Fitting a nanobody to the strands and helices of a universal stress protein

A surface that mixes charged side chains, nonpolar patches and exposed backbone poses a chemical problem: a binder must cover the oily parts while compensating each polar group for the water it displaces. The site studied here, formed mainly by strands and helices of a universal stress protein from a Planctomycetales bacterium, was of this kind.

The target sequence was: MIRKIDFNTLLVPIDFSENSKAAFAQAIGLVSGDNPVVILLHVIDSALPEFAETHDLGTREQIAQRMRERAGRLLTEYTEACPEGIEVDPIICEGRPFMEILQKADDFAVDAIVMSKVGRRGKVEELLFGSTAEKVLRGSTKPVLVLPSCD

The starting nanobody was: QVKLEESGGGSVQAGGSLRLSCAASGHVSDDYIMGWFRQVPGKEREGVARIWSKSGRPWYADSVRDRFTISQDNAKNTVYLQMNSLKLEDTAIYYCTLYYVYVDPDVNPGDVWGQGTQVTVSS

Modelled complex:
């Protein structure tokens, strides 16, 4: 049986870049139906606290805690900017970004993952996906909406 | 640290009903998503149902829609899964899960999983 896909629950991976901010704005414009939800997923790449620890910048846990604090503050800015009538659910986790994105998309049974292209303007930058986006596209069992960056 | 306590599993004949409960205790915020996954040995885990504490919005897998109902008691940080019209294919280990929607910076983020409870449906 073929189903019509409604964009009632959308997952937006957020790395706080301009591209991820644009993806969030586009997801807000796409989500529909009864009680629409946008899930904002920030994944703390577990490799970063490990790298910083090996360079004497603090313990792995201290560094991860500071990253969680920063992520929480930034995610609050996104949720406070959301239009009324759309629920925005911020989630922070730690691991390999593409793995966590795929797992959370399945766990929450999202209707789609919304991402923007990596890069800025020009054809070369439009042809380049970030490592995470490429892996998400290859591994996803959910629709993936890869939207152009807005100016 | 958050702890999940599951109850209500067991054996039942096809067509019967069971009610699972999962209570969250410890460092629990008011804003979380709780629900169940199930796993048949040798197969991948399957999401069954979940509910967002803030909105009360439920979600169900297609395989259980119209047969299972998830509900919550926010005062007790507890969710319930009413499983009606049980089928042989519902036999699995059911794991309660919790995801924080907002995470305290002093807490390592991640999924919290219960120990699992066996549900067995016989003909």
């Amino acid at each position: 049986m073929i189903r019509k896909i409604d964009f009632n629950t959308l997952l937006v991976p957020i790395d706080f870049s301009e591209n991820s901010k644009a993806a969030f704005a586009q997801a807000i414009g796409l989500v529909s139906g009864d009680n629409p939800v946008v899930i904002l997923l920030h994944v703390i790449d577990s490799a970063l606290p490990e790298f910083a620890e090996t360079h004497d910048l603090g313990t792995r846990e201290q560094i991860a805690q500071r990253m969680r604090e920063r992520a929480g503050r930034l995610l609050t800015e996104y949720t406070e900017a959301c239009p009324e009538g759309i629920e925005v659910d911020p989630i922070i986790c730690e691991g390999r970004p593409f793995m966590e994105i795929l797992q959370k998309a399945d766990d929450f049974a999202v209707d789609a993952i919304v991402m923007s292209k990596v890069g800025r303007r020009g054809k070369v930058e439009e042809l380049l996906f970030g490592s995470t986006a490429e892996k998400v596209l290859r591994g996803s069992t959910k629709p993936v909406l890869v939207l152009p960056s807005c100016d | 640290q958050v702890k999940l306590e599951e109850s209500g599993g067991g054996s039942v004949q096809a067509g019967g009903s069971l009610r699972l409960s999962c209570a969250a205790s410890g460092h629990v915020s008011d804003d979380y998503i709780m629900g169940w996954f199930r796993q048949v040995p040798g197969k991948e885990r399957e999401g069954v149902a979940r509910i967002w504490s803030k909105s009360g919005r439920p979600w169900y897998a297609d395989s259980v829609r119209d047969r299972f109902t998830i509900s919550q008691d926010n005062a007790k940080n507890t969710v319930y899964l009413q499983m009606n019209s049980l089928k042989l294919e519902d036999t699995a280990i059911y794991y309660c899960t919790l995801y924080y929607v907002y995470v305290d910076p002093d807490v390592n983020p991640g999924d919290v999983w219960g120990q699992g409870t066996q549900v067995t449906v016989s003909s």

All structures and outcomes came from structure prediction, and no binding was measured. Residues are numbered sequentially along each chain, not by an antibody convention.

The double mutant R57Y/D106E was a poorer predicted binder than the starting nanobody. In CDR2, the binder's Arg57 had hydrogen-bonded to target Asn8, Thr9 and the backbone of Asn35, while Asp106 in CDR3 lay near the like charge of target Glu69. Tyrosine offers fewer hydrogen-bond donors and glutamate retains the negative charge, but the mutant could not be placed reliably, and neither swap could be blamed alone.

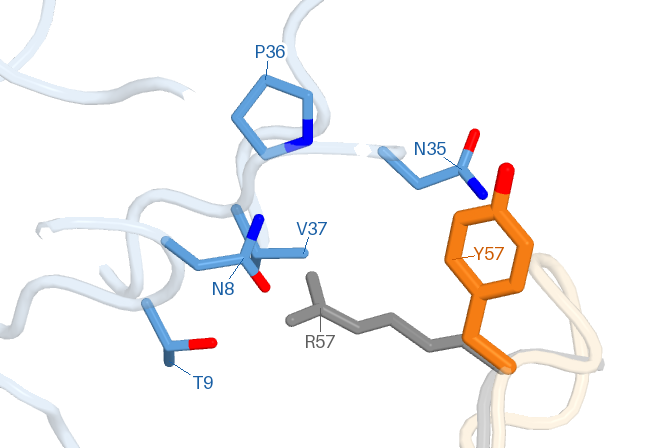
R57Y on the earlier pose, with the old side chain gray, the new one orange and target residues, including Asn8, Thr9 and Asn35, blue. The close-ups each come from a single predicted structure, whose polar contacts are dashed; the text goes by what most predictions agree on, which may be fewer bonds.

Y100R was predicted to bind more tightly and became the parent sequence. Tyr100 in CDR3 had only grazed target Pro90 and Ile91. Arg100 formed a main-chain hydrogen bond with the backbone of target Ile92, and binder Tyr102 gained contact with target Gly72. Since the new bond did not use the arginine side chain, the swap probably helped by letting the loop settle against the strand.

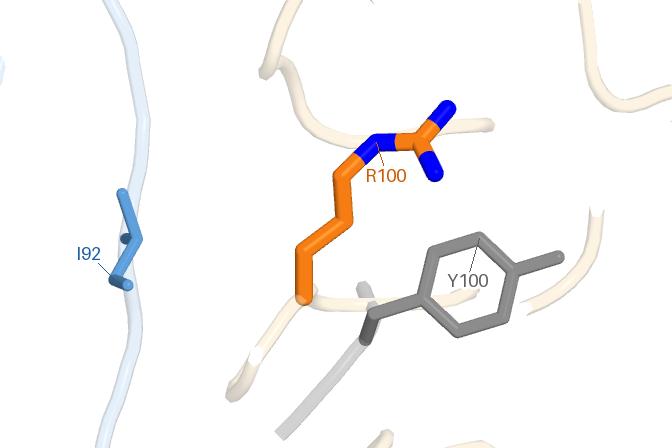
Y100R beside target Ile92.

R57D/P109I was predicted to be severely damaging and yielded no dependable pose. In the parent sequence, Arg57 now formed a salt bridge with target Glu87, and Pro109 in CDR3 rested against target Arg68, Cys93 and Glu94. Aspartate would turn that attraction into repulsion, and isoleucine would remove proline's restraint on the loop. Either could have contributed.

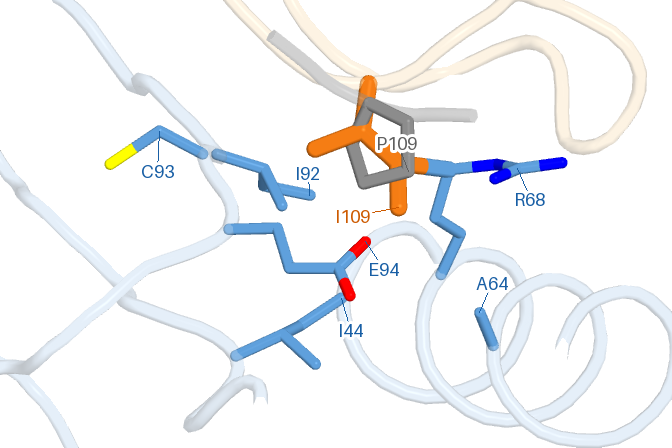
P109I with target Arg68, Ile92, Cys93 and Glu94.

The single swap Y99S gave a far poorer predicted binder. Tyr99 in CDR3 had lain against target Ile91, Lys104 and Phe108, and with serine there the complex was left undefined. So short a side chain presumably could not cover the nonpolar surface that the ring had spanned.

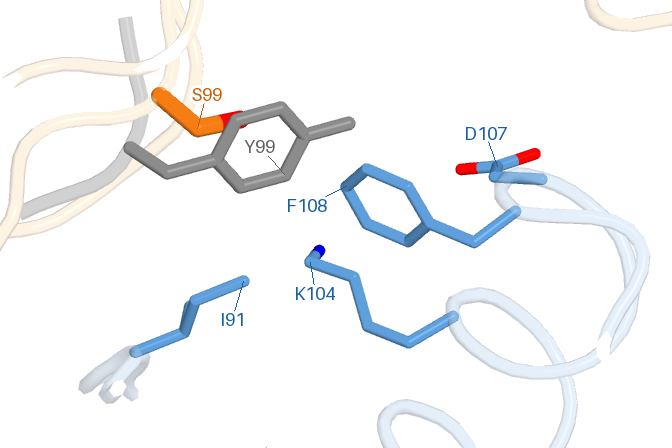
Y99S among target Ile91, Lys104, Asp107 and Phe108.

R50D was computed to be strongly unfavorable. Arg50 in CDR2 had leaned on target Phe108, whereas the mutant found no convincing position. An aromatic ring suits arginine's long chain and flat, positive head. Aspartate probably lacked the reach, and it added negative charge opposite a surface already bearing several acids.

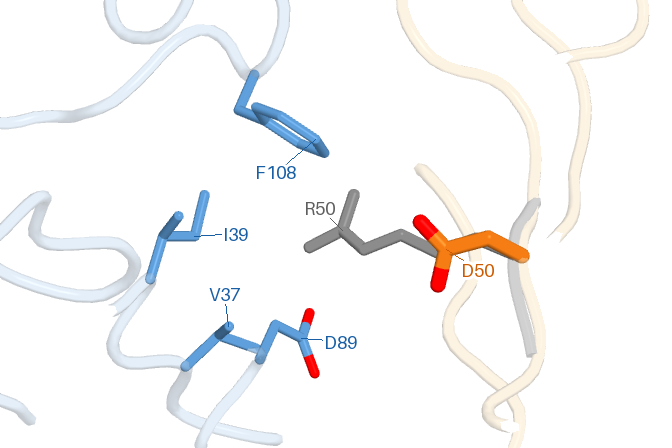
R50D laid onto the parent pose, with target Val37, Ile39, Asp89 and Phe108.

P109N was predicted to bind more weakly. The binder's Asn109 made no lasting contact where proline had touched target Arg68, Cys93 and Glu94, and its neighbor Asn108 lost a hydrogen bond to Arg68. New hydrogen bonds from binder Ser55 to target Glu87 and from binder Arg57 to the target's Asn35 backbone did not compensate. Proline appeared to supply both a packing surface and a useful loop shape.

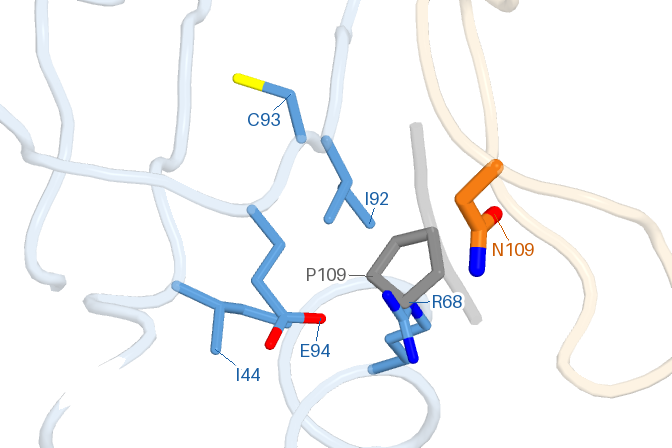
P109N near target Arg68, Ile92, Cys93 and Glu94.

Y99F was a poorer predicted binder than the parent sequence. The binder's Phe99 still met target Lys104 and Phe108, but touched Asp107 in place of Ile91, and the nanobody shifted. Salt bridges from binder Arg45 to target Asp107 and from binder Arg57 to target Glu87 disappeared, as did the contact with target Gly72, while new contacts formed with target Asn8, Val37 and Asp89. The tyrosine hydroxyl may have helped set the pose, although its hydrogen bond to Asp107, present in the starting model, was not seen in this parent.

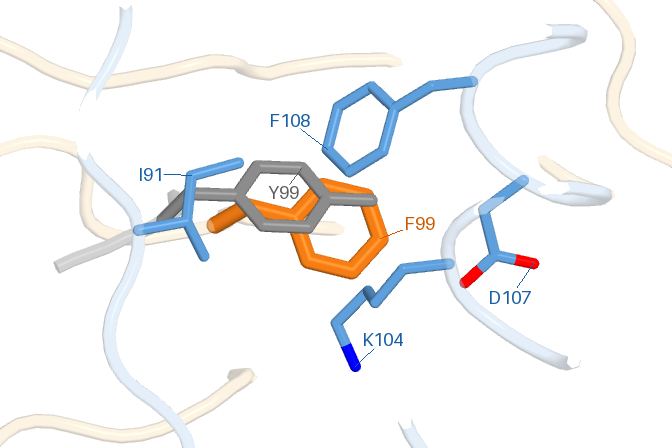
Y99F with target Ile91, Lys104, Asp107 and Phe108.

R57E was predicted to bind much more weakly, and its placement on the target was uncertain. The swap put a carboxylate where the binder's arginine had paired with target Glu87. Repulsion was the likely cause, consistent with the earlier mutant that carried aspartate here.

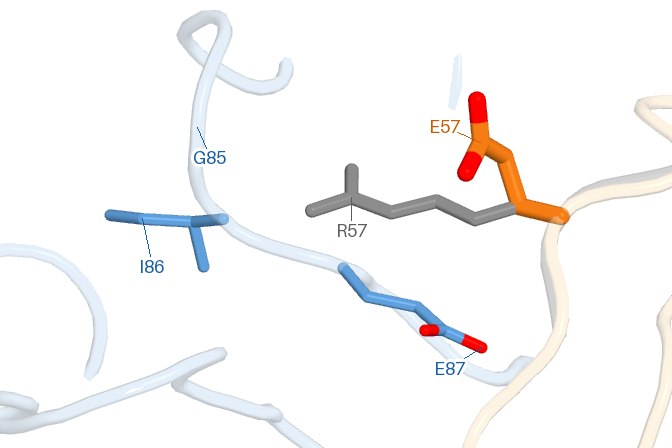
R57E overlaid on the parent pose, beside target Gly85, Ile86 and Glu87.

R50S/D111H was computed to be highly unfavorable, again without a reliable complex. It removed both the arginine that lay against target Phe108 and the CDR3 aspartate that formed a salt bridge with target Lys104. Any relief of repulsion between binder Asp111 and target Glu100 was apparently outweighed, though the cost could not be divided between the swaps.

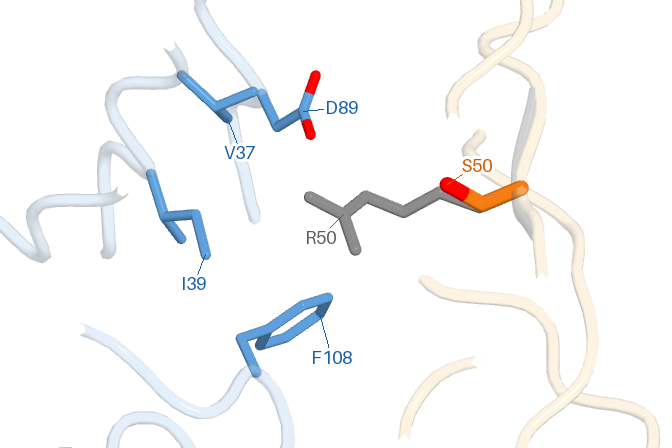
R50S on the parent pose, with target Val37, Ile39, Asp89 and Phe108.

Y99L was predicted to be damaging. Of the tyrosine's target partners, leucine kept Phe108 but lost Ile91 and Lys104. The nanobody moved, the salt bridges of its Arg45 and Arg57 broke, and its Asp31 approached the like charge of target Asp89. Together with the serine and phenylalanine mutants, this suggested that hydrophobicity alone was insufficient and that both ring and hydroxyl mattered.

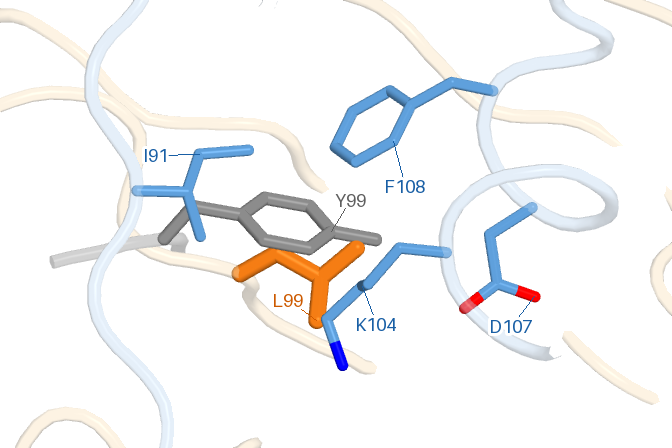
Y99L amid target Ile91, Lys104, Asp107 and Phe108.

W52R was a far better predicted binder and was carried forward with Y100R as the new parent sequence. Trp52 in CDR2 had simply rested on target Pro90. Arg52 formed salt bridges with target Glu87 and Asp89 and hydrogen-bonded to the backbone of Val88 between them. Alternate side chains of a strand point the same way, which probably let one guanidinium group engage both acids. Binder Arg57 gave up its salt bridge to Glu87 and bonded to the target's Asn35 backbone, while binder Ser55 gained a hydrogen bond to Glu87.

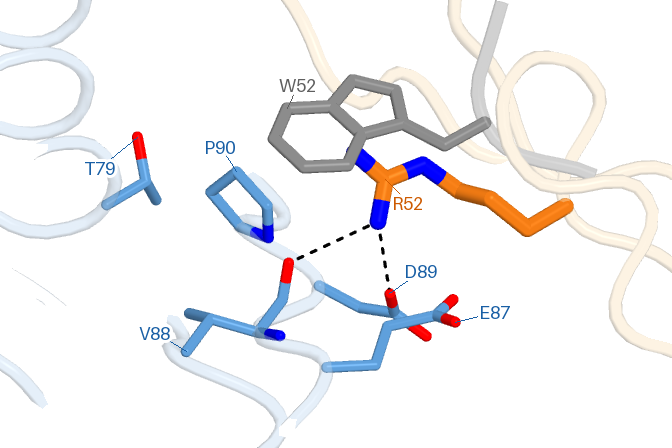
W52R beside target Glu87, Val88, Asp89 and Pro90.

Against this parent, I33L/R50D was predicted to bind far more weakly, and no credible pose emerged. Ile33 in CDR1 had touched target Asp89, and binder Arg50 had both packed against target Phe108 and hydrogen-bonded to its backbone. The earlier result for R50D alone made that swap the likelier cause, leaving the effect of I33L unknown.

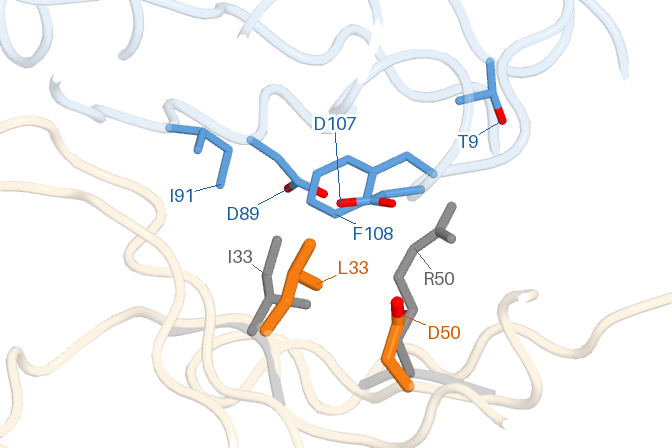
I33L/R50D laid onto the parent pose, near target Asp89, Ile91, Asp107 and Phe108.

V101I/G110N was predicted to be advantageous, and both CDR3 swaps entered the parent sequence. Ile101 kept valine's contact with target Pro90 and, being one carbon larger, also reached Asp89. Where Gly110 had lacked a stable partner, Asn110 lay against target Cys93 and hydrogen-bonded to the backbone of Glu94. Each extended the loop's contact with the strand, so neither could take sole credit.

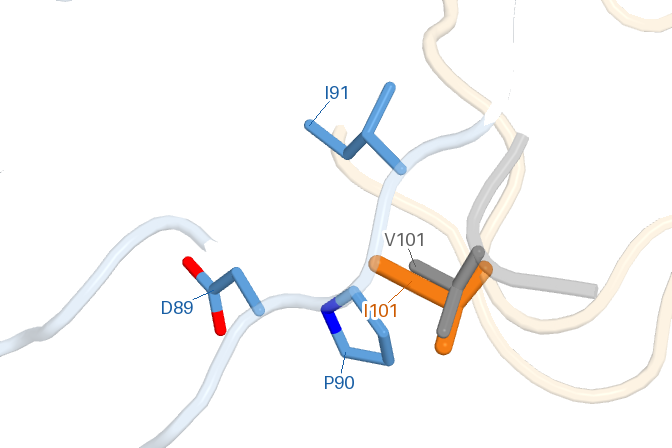
V101I with target Asp89, Pro90 and Ile91.

D106Y was predicted to be tolerated, with essentially no change, and was not retained. Binder Asp106 had hydrogen-bonded to Gln65 on a target helix, and tyrosine packed against that residue instead. Binder Asp111 also came near the like charge of target Glu100. One modest contact seemed to have been exchanged for another.

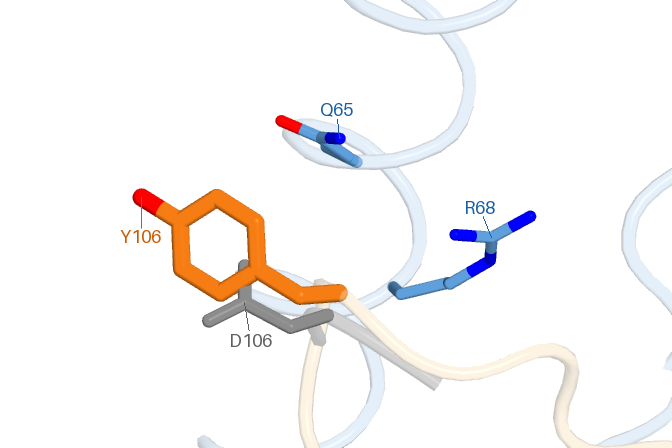
D106Y beside target Gln65 and Arg68.

R52Y was computed to be strongly unfavorable. The binder's Tyr52 still touched target Glu87 and Asp89, but the salt bridges and the hydrogen bond to the Val88 backbone were gone, and binder Ile101 lost contact with Asp89. With both tryptophan and tyrosine faring much worse than arginine, this position appeared to depend on charge and hydrogen bonding more than bulk.

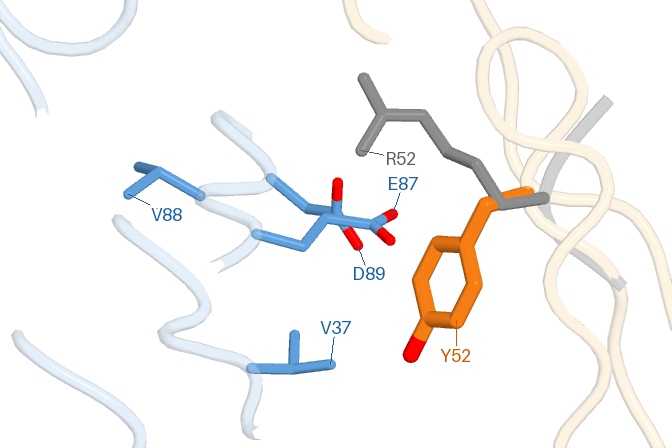
R52Y with target Val37, Glu87, Val88 and Asp89.

The best design overall was W52R/Y100R/V101I/G110N, a far better predicted binder than the starting nanobody, with a confidently modelled interface. Its sequence was: QVKLEESGGGSVQAGGSLRLSCAASGHVSDDYIMGWFRQVPGKEREGVARIRSKSGRPWYADSVRDRFTISQDNAKNTVYLQMNSLKLEDTAIYYCTLYRIYVDPDVNPNDVWGQGTQVTVSS

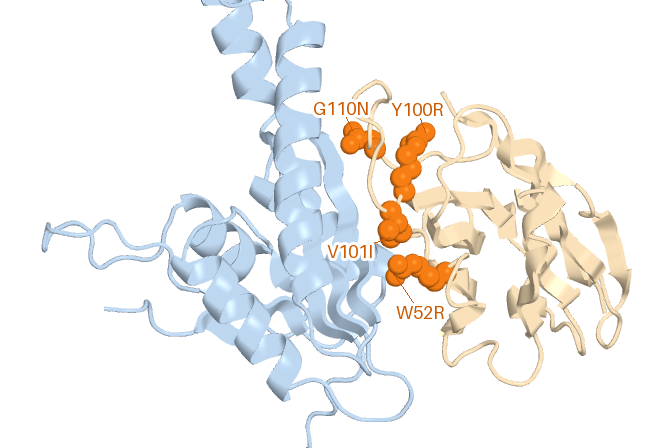
The final complex, with the target pale blue, the binder pale orange and the side chains changed by W52R/Y100R/V101I/G110N as orange spheres.

The predictions favored a binder that met the target's acidic strand with positive charge in CDR2, above all arginine at position 52 opposite Glu87 and Asp89, with Arg57 kept nearby. Against the target helix bearing Lys104, Asp107 and Phe108, they favored tyrosine at binder position 99 and arginine at 50. Salt bridges from binder Arg45 to target Asp107 and from binder Asp111 to target Lys104 completed this patch, although neither was tested alone.

Along CDR3, the predictions preferred arginine at 100, proline at 109 and, as a pair, isoleucine at 101 and asparagine at 110, while position 106 accepted either aspartate or tyrosine. The swaps to avoid were acids at binder positions 50 and 57, an aromatic ring in place of Arg52, asparagine in place of Pro109, and loss of the ring or hydroxyl of Tyr99.